User: The target is a YlxR domain-containing protein from Bacillota.

Target sequence: MKKIPMRMCVVTRERYPKMELLRIVKTSDGIVVDKTGKVNGHGCYIKRDIEVLNKARKNKILNRIFECDIDESIYEEIEKNID

Starting antibody Fv: VH: EVQLVESGGGLVQPGGSLRLSCAASGFDFDFNFMNWVRQAPGKGLEWVGEIKTKLTSYTTHYAESVKGRFTISRDDSKNSLYLQMNSLKTEDTAVYYCARFGLESPGSSGVTWIFDPWGQGTTVTVSS VL: DIVMTQTPLSLSVTPGQPASISCKSSQSLLHEIGINFLNWVLQKPGQSPQRLIYEATRRSSGVPDRFSGSGSGTDFTLKISRVEAEDVGVYYCMQILEPVTFGQGTKLEIK

A model of the two together, with the target as the first chain:
Amino acid sequence: MKKIPMRMCVVTRERYPKMELLRIVKTSDGIVVDKTGKVNGHGCYIKRDIEVLNKARKNKILNRIFECDIDESIYEEIEKNID
Amino acid sequence: EVQLVESGGGLVQPGGSLRLSCAASGFDFDFNFMNWVRQAPGKGLEWVGEIKTKLTSYTTHYAESVKGRFTISRDDSKNSLYLQMNSLKTEDTAVYYCARFGLESPGSSGVTWIFDPWGQGTTVTVSS
Amino acid sequence: DIVMTQTPLSLSVTPGQPASISCKSSQSLLHEIGINFLNWVLQKPGQSPQRLIYEATRRSSGVPDRFSGSGSGTDFTLKISRVEAEDVGVYYCMQILEPVTFGQGTKLEIK
Repeated sequence: MKKIPMRMCVVTRERYPKMELLRIVKTSDGIVVDKTGKVNGHGCYIKRDIEVLNKARKNKILNRIFECDIDESIYEEIEKNID
Repeated sequence: EVQLVESGGGLVQPGGSLRLSCAASGFDFDFNFMNWVRQAPGKGLEWVGEIKTKLTSYTTHYAESVKGRFTISRDDSKNSLYLQMNSLKTEDTAVYYCARFGLESPGSSGVTWIFDPWGQGTTVTVSS
Repeated sequence: DIVMTQTPLSLSVTPGQPASISCKSSQSLLHEIGINFLNWVLQKPGQSPQRLIYEATRRSSGVPDRFSGSGSGTDFTLKISRVEAEDVGVYYCMQILEPVTFGQGTKLEIK
């Protein structure tokens, strides 16, 4: 086995195995949590960690990445996928 | 109003040690990554290392040229960043800058990672 | 490490004339989040570095609009539409993807 794919968490700026991360994607139909890894669109990774999510929310990092307002329901969906 | 002020530079012989400090003010120090960057006389900028925040248990990373000899630490209660330099070599002669790497404060429509400000620098001379 | 290569290393410009500095990275700086992790930094004589451009194209607060950044991926350009005397110094491109690395610097002088 050569290696596990690594991605940078946009909040911590540390690299983690892809399975330890959630991918968040802006699609033509809105912002979704990409559970499959196959959703087309402009995406980022966030570590599966409530403190990381809270920092992302407080600093509006997703607003900057996606260049739009982020509905609170999106943060709630991300939180559900951390456990 | 955001300020970084380095101190602790000086003249030291090869093999010696020196500790640099960087005092921060005007921003939430706890939530920002901190970096050391150096510049040898007449040369370009060289990254030395970084220290992150409590969120990652203060993870540090170092340039290969200083790994094992330099240690970065921070004290969030004092808004201070430190660089402990051991086993100094003449090649370590430089102006040492501290720099913030973090997100801008909320209040805009969103923030991104920024690498500023830089301090004024402190000079380390390693010479026999 | 990501190698950053600047050209030219030195530039002498008549006031009011344009200037252009090229920066090439050994790896793409365009992250899938849609951001190029490239900054341009100016070090004026006797001063510490200051950020001019972030995300390859965005000007820092207080930077005149005669400065513009362009490019994506591995090829980036800093342009000054009309060079002024206050623009003298050394310009560095730097990548902040990781670990942080700098170009060699481009010294801008007035002719």

Expert: All structures and binding effects described here come from computed models of the complex, not from measurements.

User: With each chain numbered sequentially, H: and L: marking the antibody's heavy and light chains, and target residues unprefixed, what does H:K52R do?

Expert: It is predicted to diminish binding, so the starting design stays. In CDR-H2, H:K52 forms a salt bridge with E14 and hydrogen bonds to the backbone of T12 and R13. Arginine keeps the salt bridge but loses the T12 bond and brings its positive charge close to R13. Lysine's smaller charged tip probably fits this spot better.

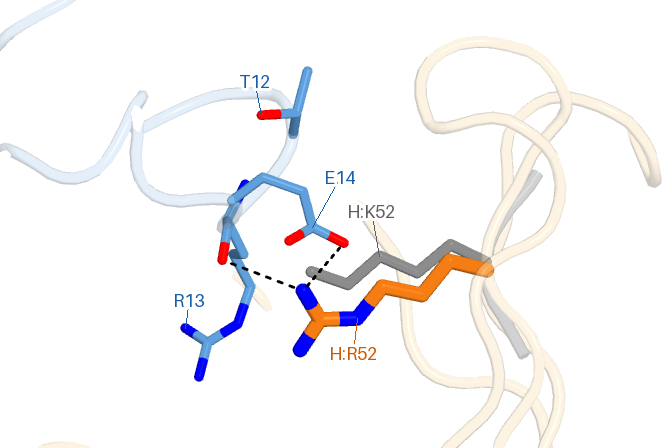
H:K52R beside T12, R13 and E14, with the old side chain in gray, the new one in orange and target residues in blue. Only one of the repeated predictions is pictured each time, with dashes for its possible hydrogen bonds; the text follows the consensus of the predictions, so the two can differ.

User: What about L:I35V, in CDR-L1?

Expert: Predicted binding is reduced. Neither side chain touches the target consistently, yet the pose shifts. H:D28 gains salt bridges with K55 and K58, and H:D30 with K55, while H:K52 loses its hydrogen bonds to the T12 and R13 backbone. Isoleucine may help indirectly by holding the loop in shape, and it is kept.

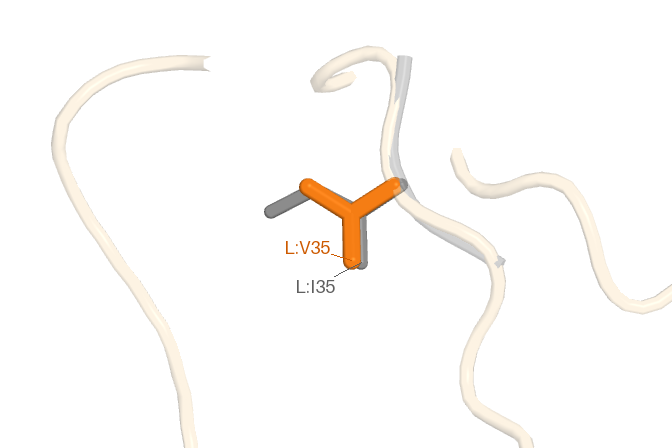
L:I35V, with the old binder laid onto the new pose.

User: How does the double mutant H:T56Q/L:E32Q fare?

Expert: It is expected to reduce affinity sharply and is dropped. Beforehand, H:T56 rests against T12, and L:E32 only grazes R23, H42, G43 and Y45. The mutant cannot be placed reliably on the target, so there are no new contacts to compare, and neither replacement can be blamed alone.

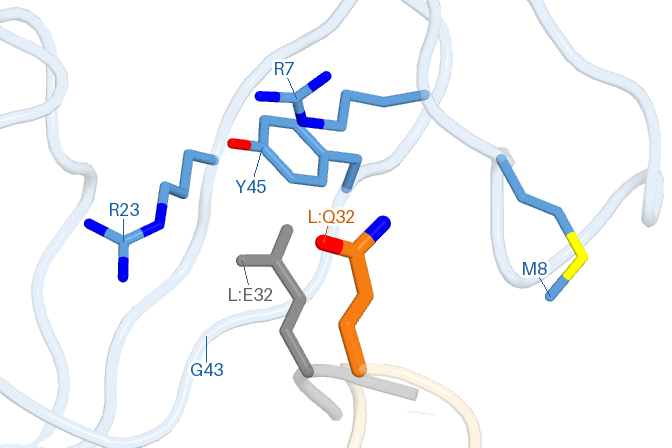
L:E32Q with target residues R7, M8, R23, G43 and Y45.

User: And H:V111S, in CDR-H3?

Expert: This replacement is predicted to boost binding. Valine simply leans on N59, whereas serine forms a hydrogen bond to its backbone. A small hydroxyl side chain seems well suited to this accessible piece of main chain. The mutant becomes the best design so far and the basis for comparison.

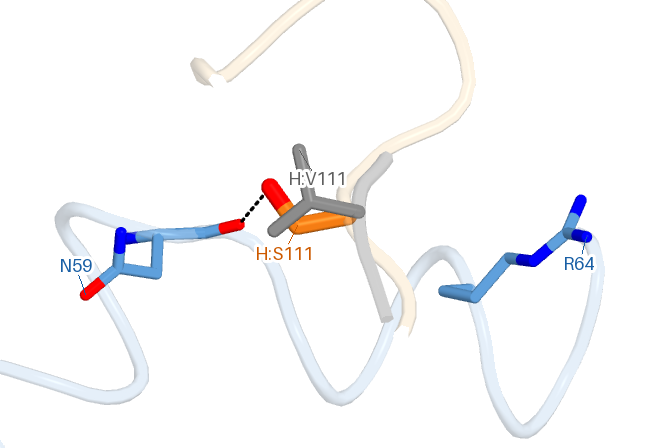
H:V111S near target residues N59 and R64.

User: What happens when L:I33T is added?

Expert: Predicted binding is improved, and the replacement is carried forward. In CDR-L1, isoleucine touches V10, C44 and I65, and its backbone bonds to H42. Threonine retains the C44 and I65 contacts. Elsewhere, H:P106 meets K60, while H:T112 leaves R64. A smaller, more polar branched residue may sit more comfortably here, but the contacts do not clearly explain the gain.

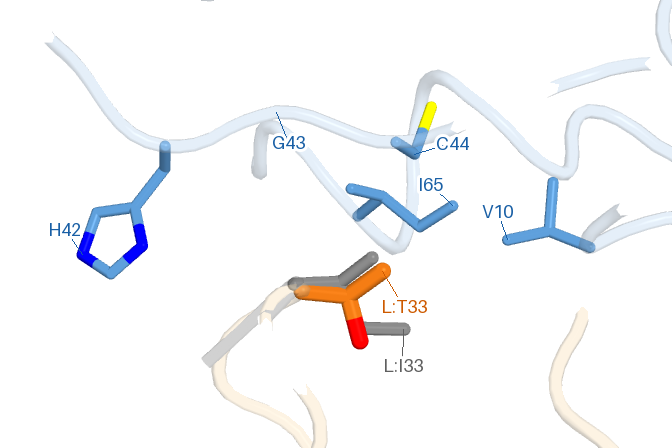
L:I33T among target residues V10, H42, G43, C44 and I65.

User: What is the effect of H:L103W?

Expert: It is expected to reduce affinity, so leucine stays. This CDR-H3 residue lies against N59 and I61. Tryptophan keeps I61 and reaches V11 and K55, and H:W113 picks up V10, but both position H:103 and H:P106 lose touch with N59. The bulky ring may disturb how the loop settles around that residue.

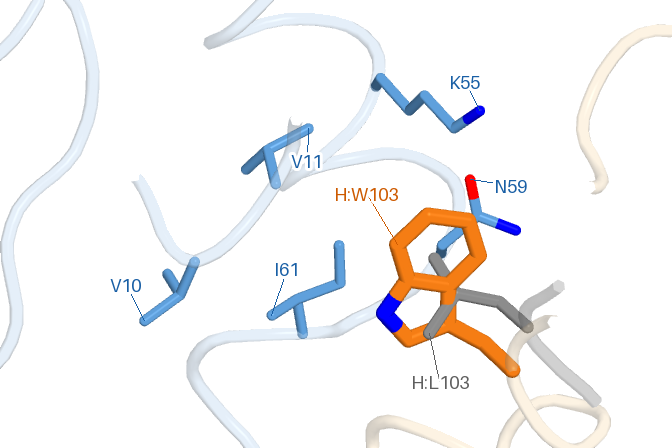
H:L103W with target residues V10, V11, K55, N59 and I61.

User: How about H:F101E, in the same loop?

Expert: Predicted binding is essentially unchanged. Phenylalanine lies against R13, and glutamate forms a salt bridge with it instead. H:T112 gains contact with R64 and L:F37 with R13, while H:K52 no longer presses against R13, nor H:P106 against K60. The charge pair may only repay the lost ring contact and the cost of shedding water. It is not adopted.

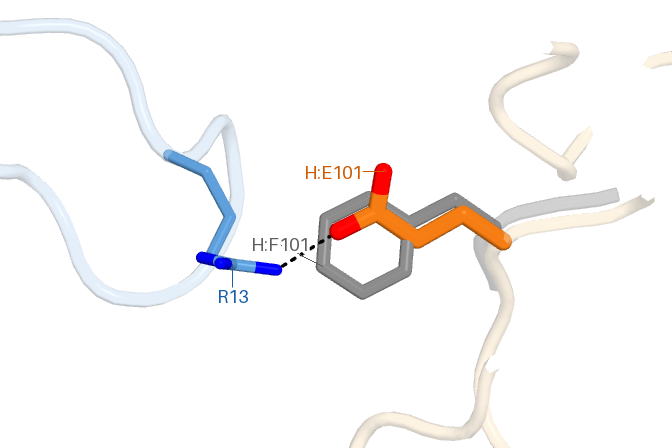
H:F101E next to target residue R13.

User: What does H:F101G/H:S109R do?

Expert: The pair leaves predicted binding about the same and is not kept. Glycine gives up the R13 contact, and the new arginine, like the serine before it, only brushes N63 and R64. H:W113 gains contact with V10. The phenyl ring appears dispensable, although the two replacements could be offsetting each other.

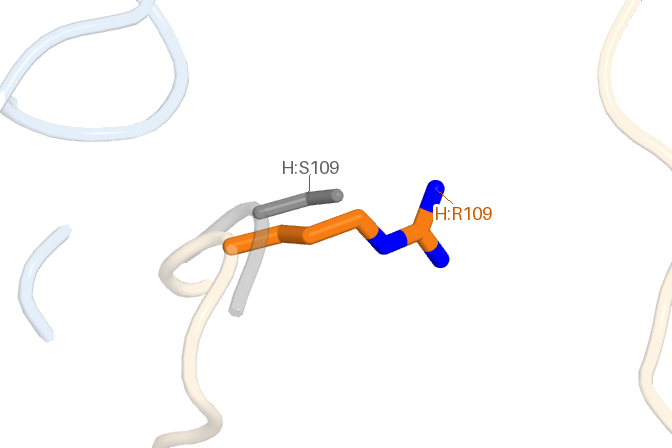
H:S109R, with no target residue close enough to be drawn.

User: And H:T56L, in CDR-H2?

Expert: It is predicted to diminish binding greatly. Leucine still touches T12, but H:K52 stops resting against R13, and H:T59 against E14. A new salt bridge between L:R58 and E67 does not compensate. Threonine stays, perhaps because a longer side chain unsettles this loop. That would also fit the H:T56Q/L:E32Q result.

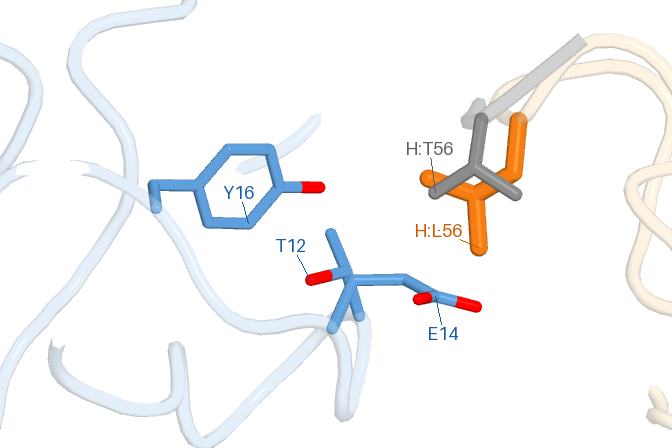
H:T56L beside target residues T12, E14 and Y16.

User: What comes of L:I96F?

Expert: Predicted binding is strongly reduced, and isoleucine is retained. Either residue bonds to R13 through its own backbone in CDR-L3. The differences lie elsewhere: L:R58 pairs with E67, but H:P106 and H:S111 no longer lie against N59, and the main-chain bond between H:S111 and N59 disappears. The larger ring plausibly displaces CDR-H3.

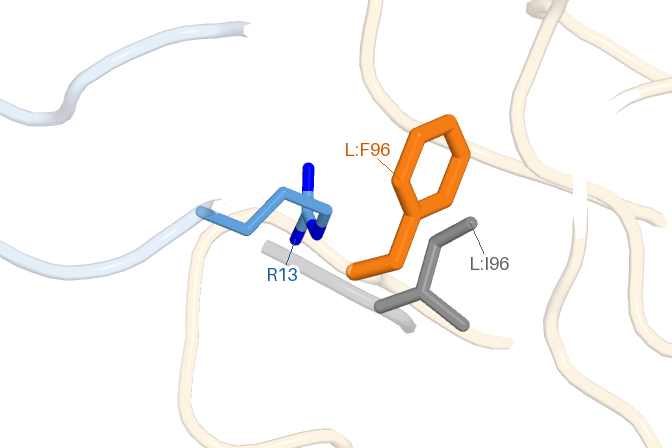
L:I96F next to target residue R13.

User: How does H:F101L compare with the best design so far?

Expert: Expected affinity is about level, so nothing is carried forward. Leucine takes over the contact with R13. H:T112 reaches R64 and L:E98 forms a salt bridge with R15, while H:P106 lets go of N59 and K60. Together with the glutamate and glycine mutants, this suggests a tolerant position.

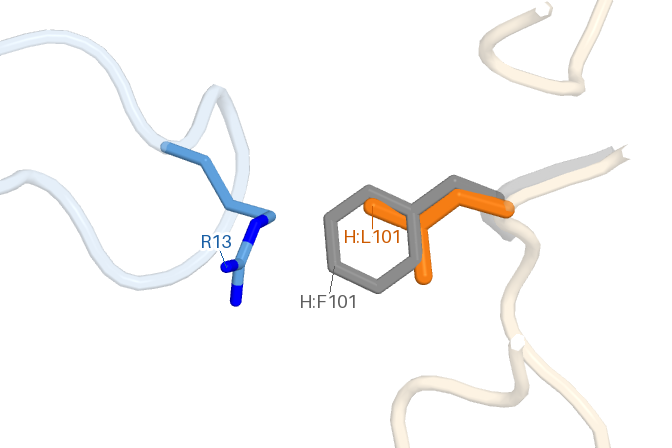
H:F101L alongside target residue R13.

User: What about H:T59K?

Expert: Predicted binding hardly moves, and threonine stays. Both side chains lie against E14 from CDR-H2. Although lysine carries the opposite charge to E14, no salt bridge appears, possibly because H:K52 already serves as that residue's partner.

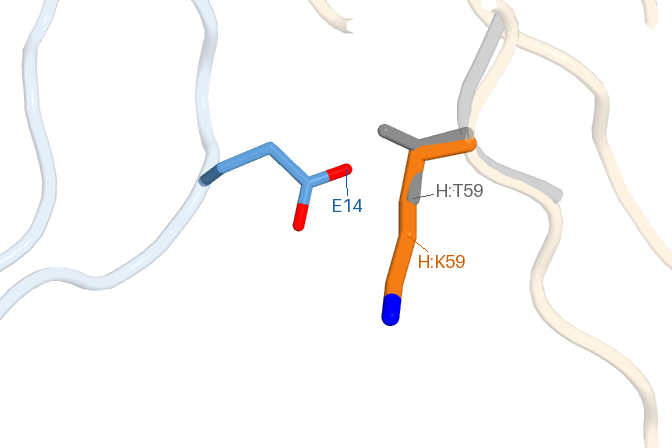
H:T59K beside target residue E14.

User: What does H:S111Q change?

Expert: It is expected to reduce affinity and is set aside. Glutamine still touches N59 and keeps the main-chain bond, but its side chain bonds to the N59 side chain, where serine's reaches the backbone. H:P106 loses N59 and K60, while H:T112 gains R64. Since valine also ranks below serine, a short hydroxyl reaching the backbone seems to be what matters.

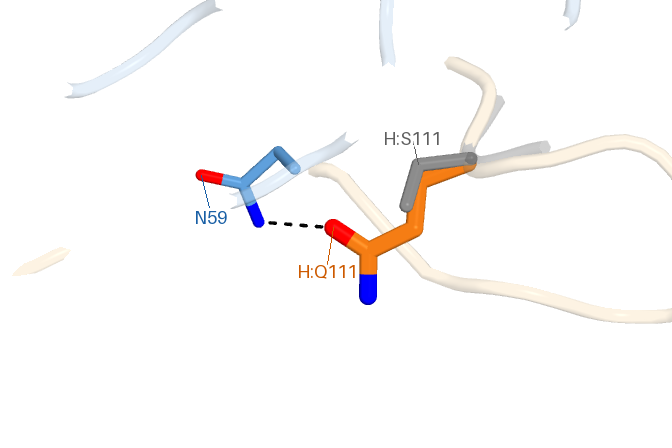
H:S111Q next to target residue N59.

User: And H:F31L, in CDR-H1?

Expert: Predicted binding is roughly unchanged. Phenylalanine and leucine both merely skim K55, and neither hydrophobic side chain can complement its charge. L:E32 gains contact with G43 and L:R58 pairs with E67, with no evident net benefit. The mutant is not kept.

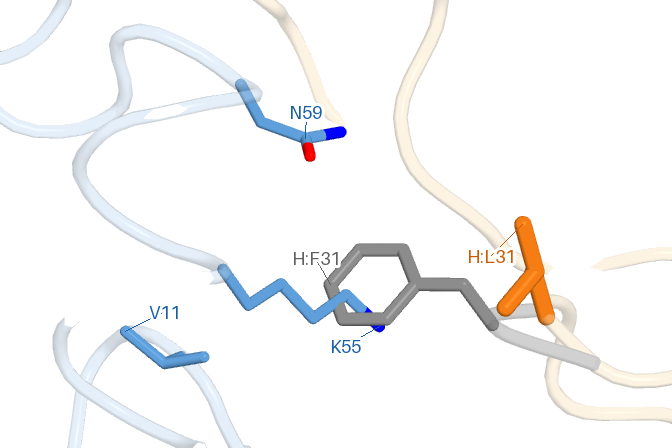
H:F31L near target residues V11, K55 and N59.

User: What about H:F31E?

Expert: This one is expected to enhance affinity and joins the best design so far. In place of a glancing contact, glutamate forms a salt bridge with K55, and its backbone hydrogen bonds to the same helix residue. L:R58 also pairs with E67, but that happens with leucine too, so engaging K55 is the likelier cause.

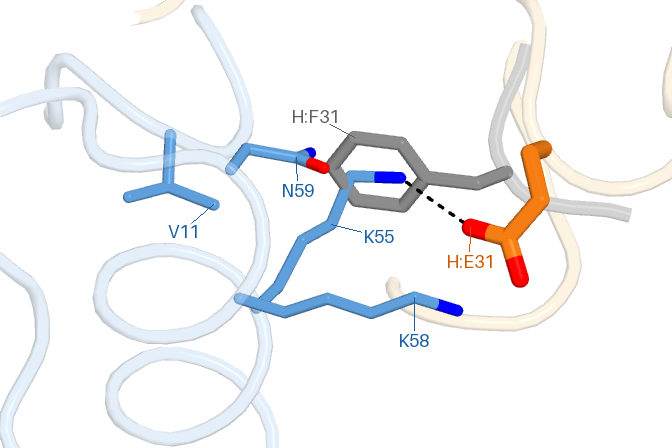
H:F31E with target residues V11, K55, K58 and N59.

User: How does H:S109G/L:R58N fare?

Expert: Predicted binding stays much the same, and the pair is not adopted. Glycine turns a faint contact into a main-chain hydrogen bond with R64. In CDR-L2, asparagine removes a positive charge near R64 but forfeits the E67 salt bridge. H:W113 also bonds to the V10 backbone, L:F37 meets M8, and H:E50 is no longer close to the like-charged E14. Gains and losses may cancel.

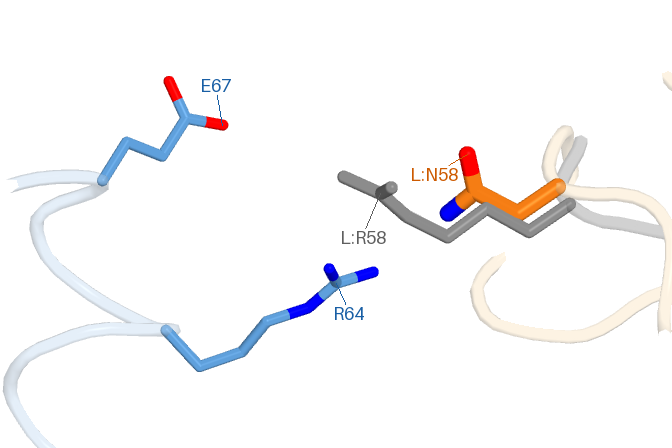
L:R58N near target residues R64 and E67.

User: What is the outcome for H:P106I/L:G34Y?

Expert: The pair is predicted to boost binding, and both replacements are kept. Tyrosine lies against H42, which glycine scarcely reaches. Isoleucine just brushes R64, where proline has no lasting contact in this background. L:E32 gains a salt bridge with R23 and a main-chain bond with G43, and H:S109 a main-chain bond with R64, though L:R58 loses E67. Both loops seem better seated, but the credit cannot be divided.

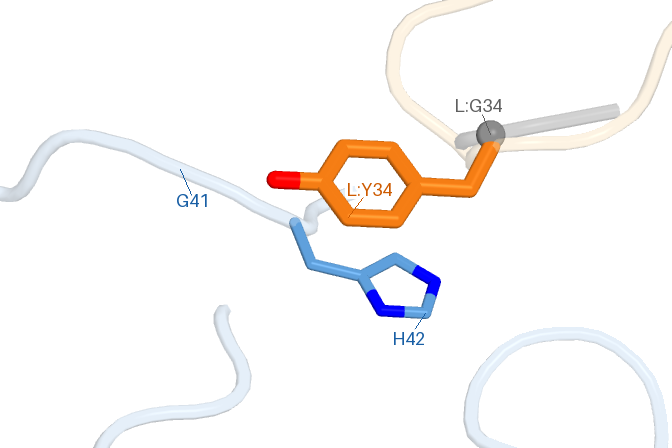
L:G34Y beside target residues G41 and H42.

User: And H:G110L/L:E32Q?

Expert: Predicted binding is reduced, so neither is retained. Leucine settles against N63, where glycine only skims the surface. Glutamine loses the R23 salt bridge, the G43 main-chain bond and close contact with G43 and Y45. Main-chain bonds from H:S109 to R64 and L:T33 to G43 also vanish, despite new contacts such as H:S109 with D69. Losing either the charge or glycine's flexibility could be responsible.

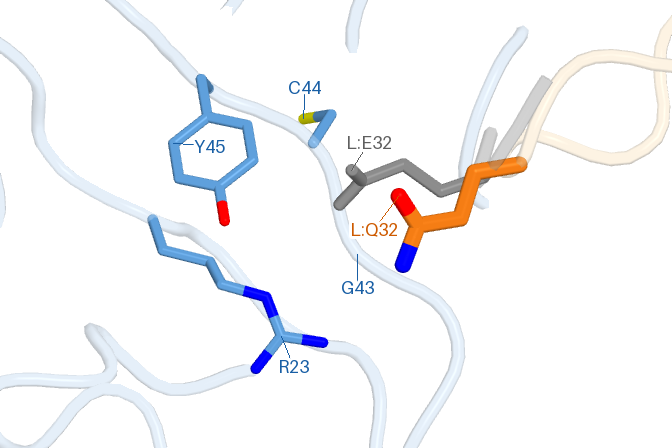
L:E32Q with target residues R23, G43, C44 and Y45.

User: Which design is best overall?

Expert: It carries H:F31E/H:P106I/H:V111S/L:I33T/L:G34Y. Its predicted binding is greatly improved over the start, and its interface is modelled with confidence.

Its sequence is: VH: EVQLVESGGGLVQPGGSLRLSCAASGFDFDENFMNWVRQAPGKGLEWVGEIKTKLTSYTTHYAESVKGRFTISRDDSKNSLYLQMNSLKTEDTAVYYCARFGLESIGSSGSTWIFDPWGQGTTVTVSS VL: DIVMTQTPLSLSVTPGQPASISCKSSQSLLHETYINFLNWVLQKPGQSPQRLIYEATRRSSGVPDRFSGSGSGTDFTLKISRVEAEDVGVYYCMQILEPVTFGQGTKLEIK

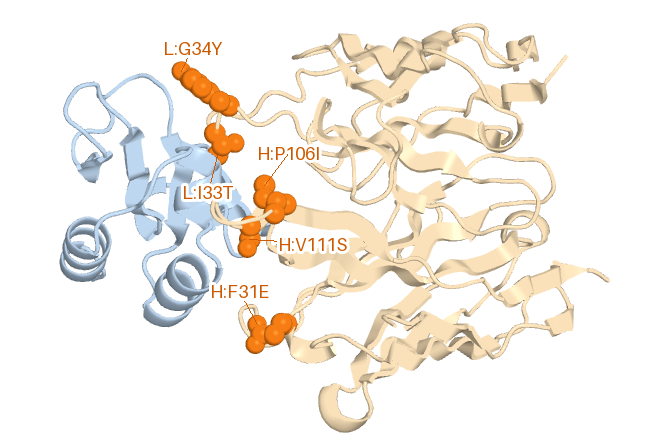
The whole final complex, with the target in pale blue, the binder in pale orange and side chains that differ from the start as orange spheres.

User: What does this target want from a binder?

Expert: The predictions favor well-placed charge partners and hydrogen bonds to the target's backbone. Around T12, R13 and E14, they favor lysine at H:52 and a compact threonine at H:56, supported by H:F33, H:L55, H:H61 and H:W113. Along K55 to I61, they prefer glutamate at H:31, a moderately sized leucine at H:103 and a small hydroxyl at H:111.

In the light chain, the favored arrangement has acidic L:E32 facing R23, L:E55 facing R64, and threonine at L:33 against C44 and I65. Tyrosine at L:34 covers H42, although its benefit is seen only together with H:P106I.

H:101 tolerates varied side chains and H:59 accepts lysine, but a complementary charge at either brings no predicted gain. The predictions argue against extra bulk at H:56, H:103, H:111 and L:96, and against both double mutants containing L:E32Q. Even the conservative H:K52R and L:I35V are best avoided, apparently because they disturb backbone hydrogen bonds in the T12 and R13 region.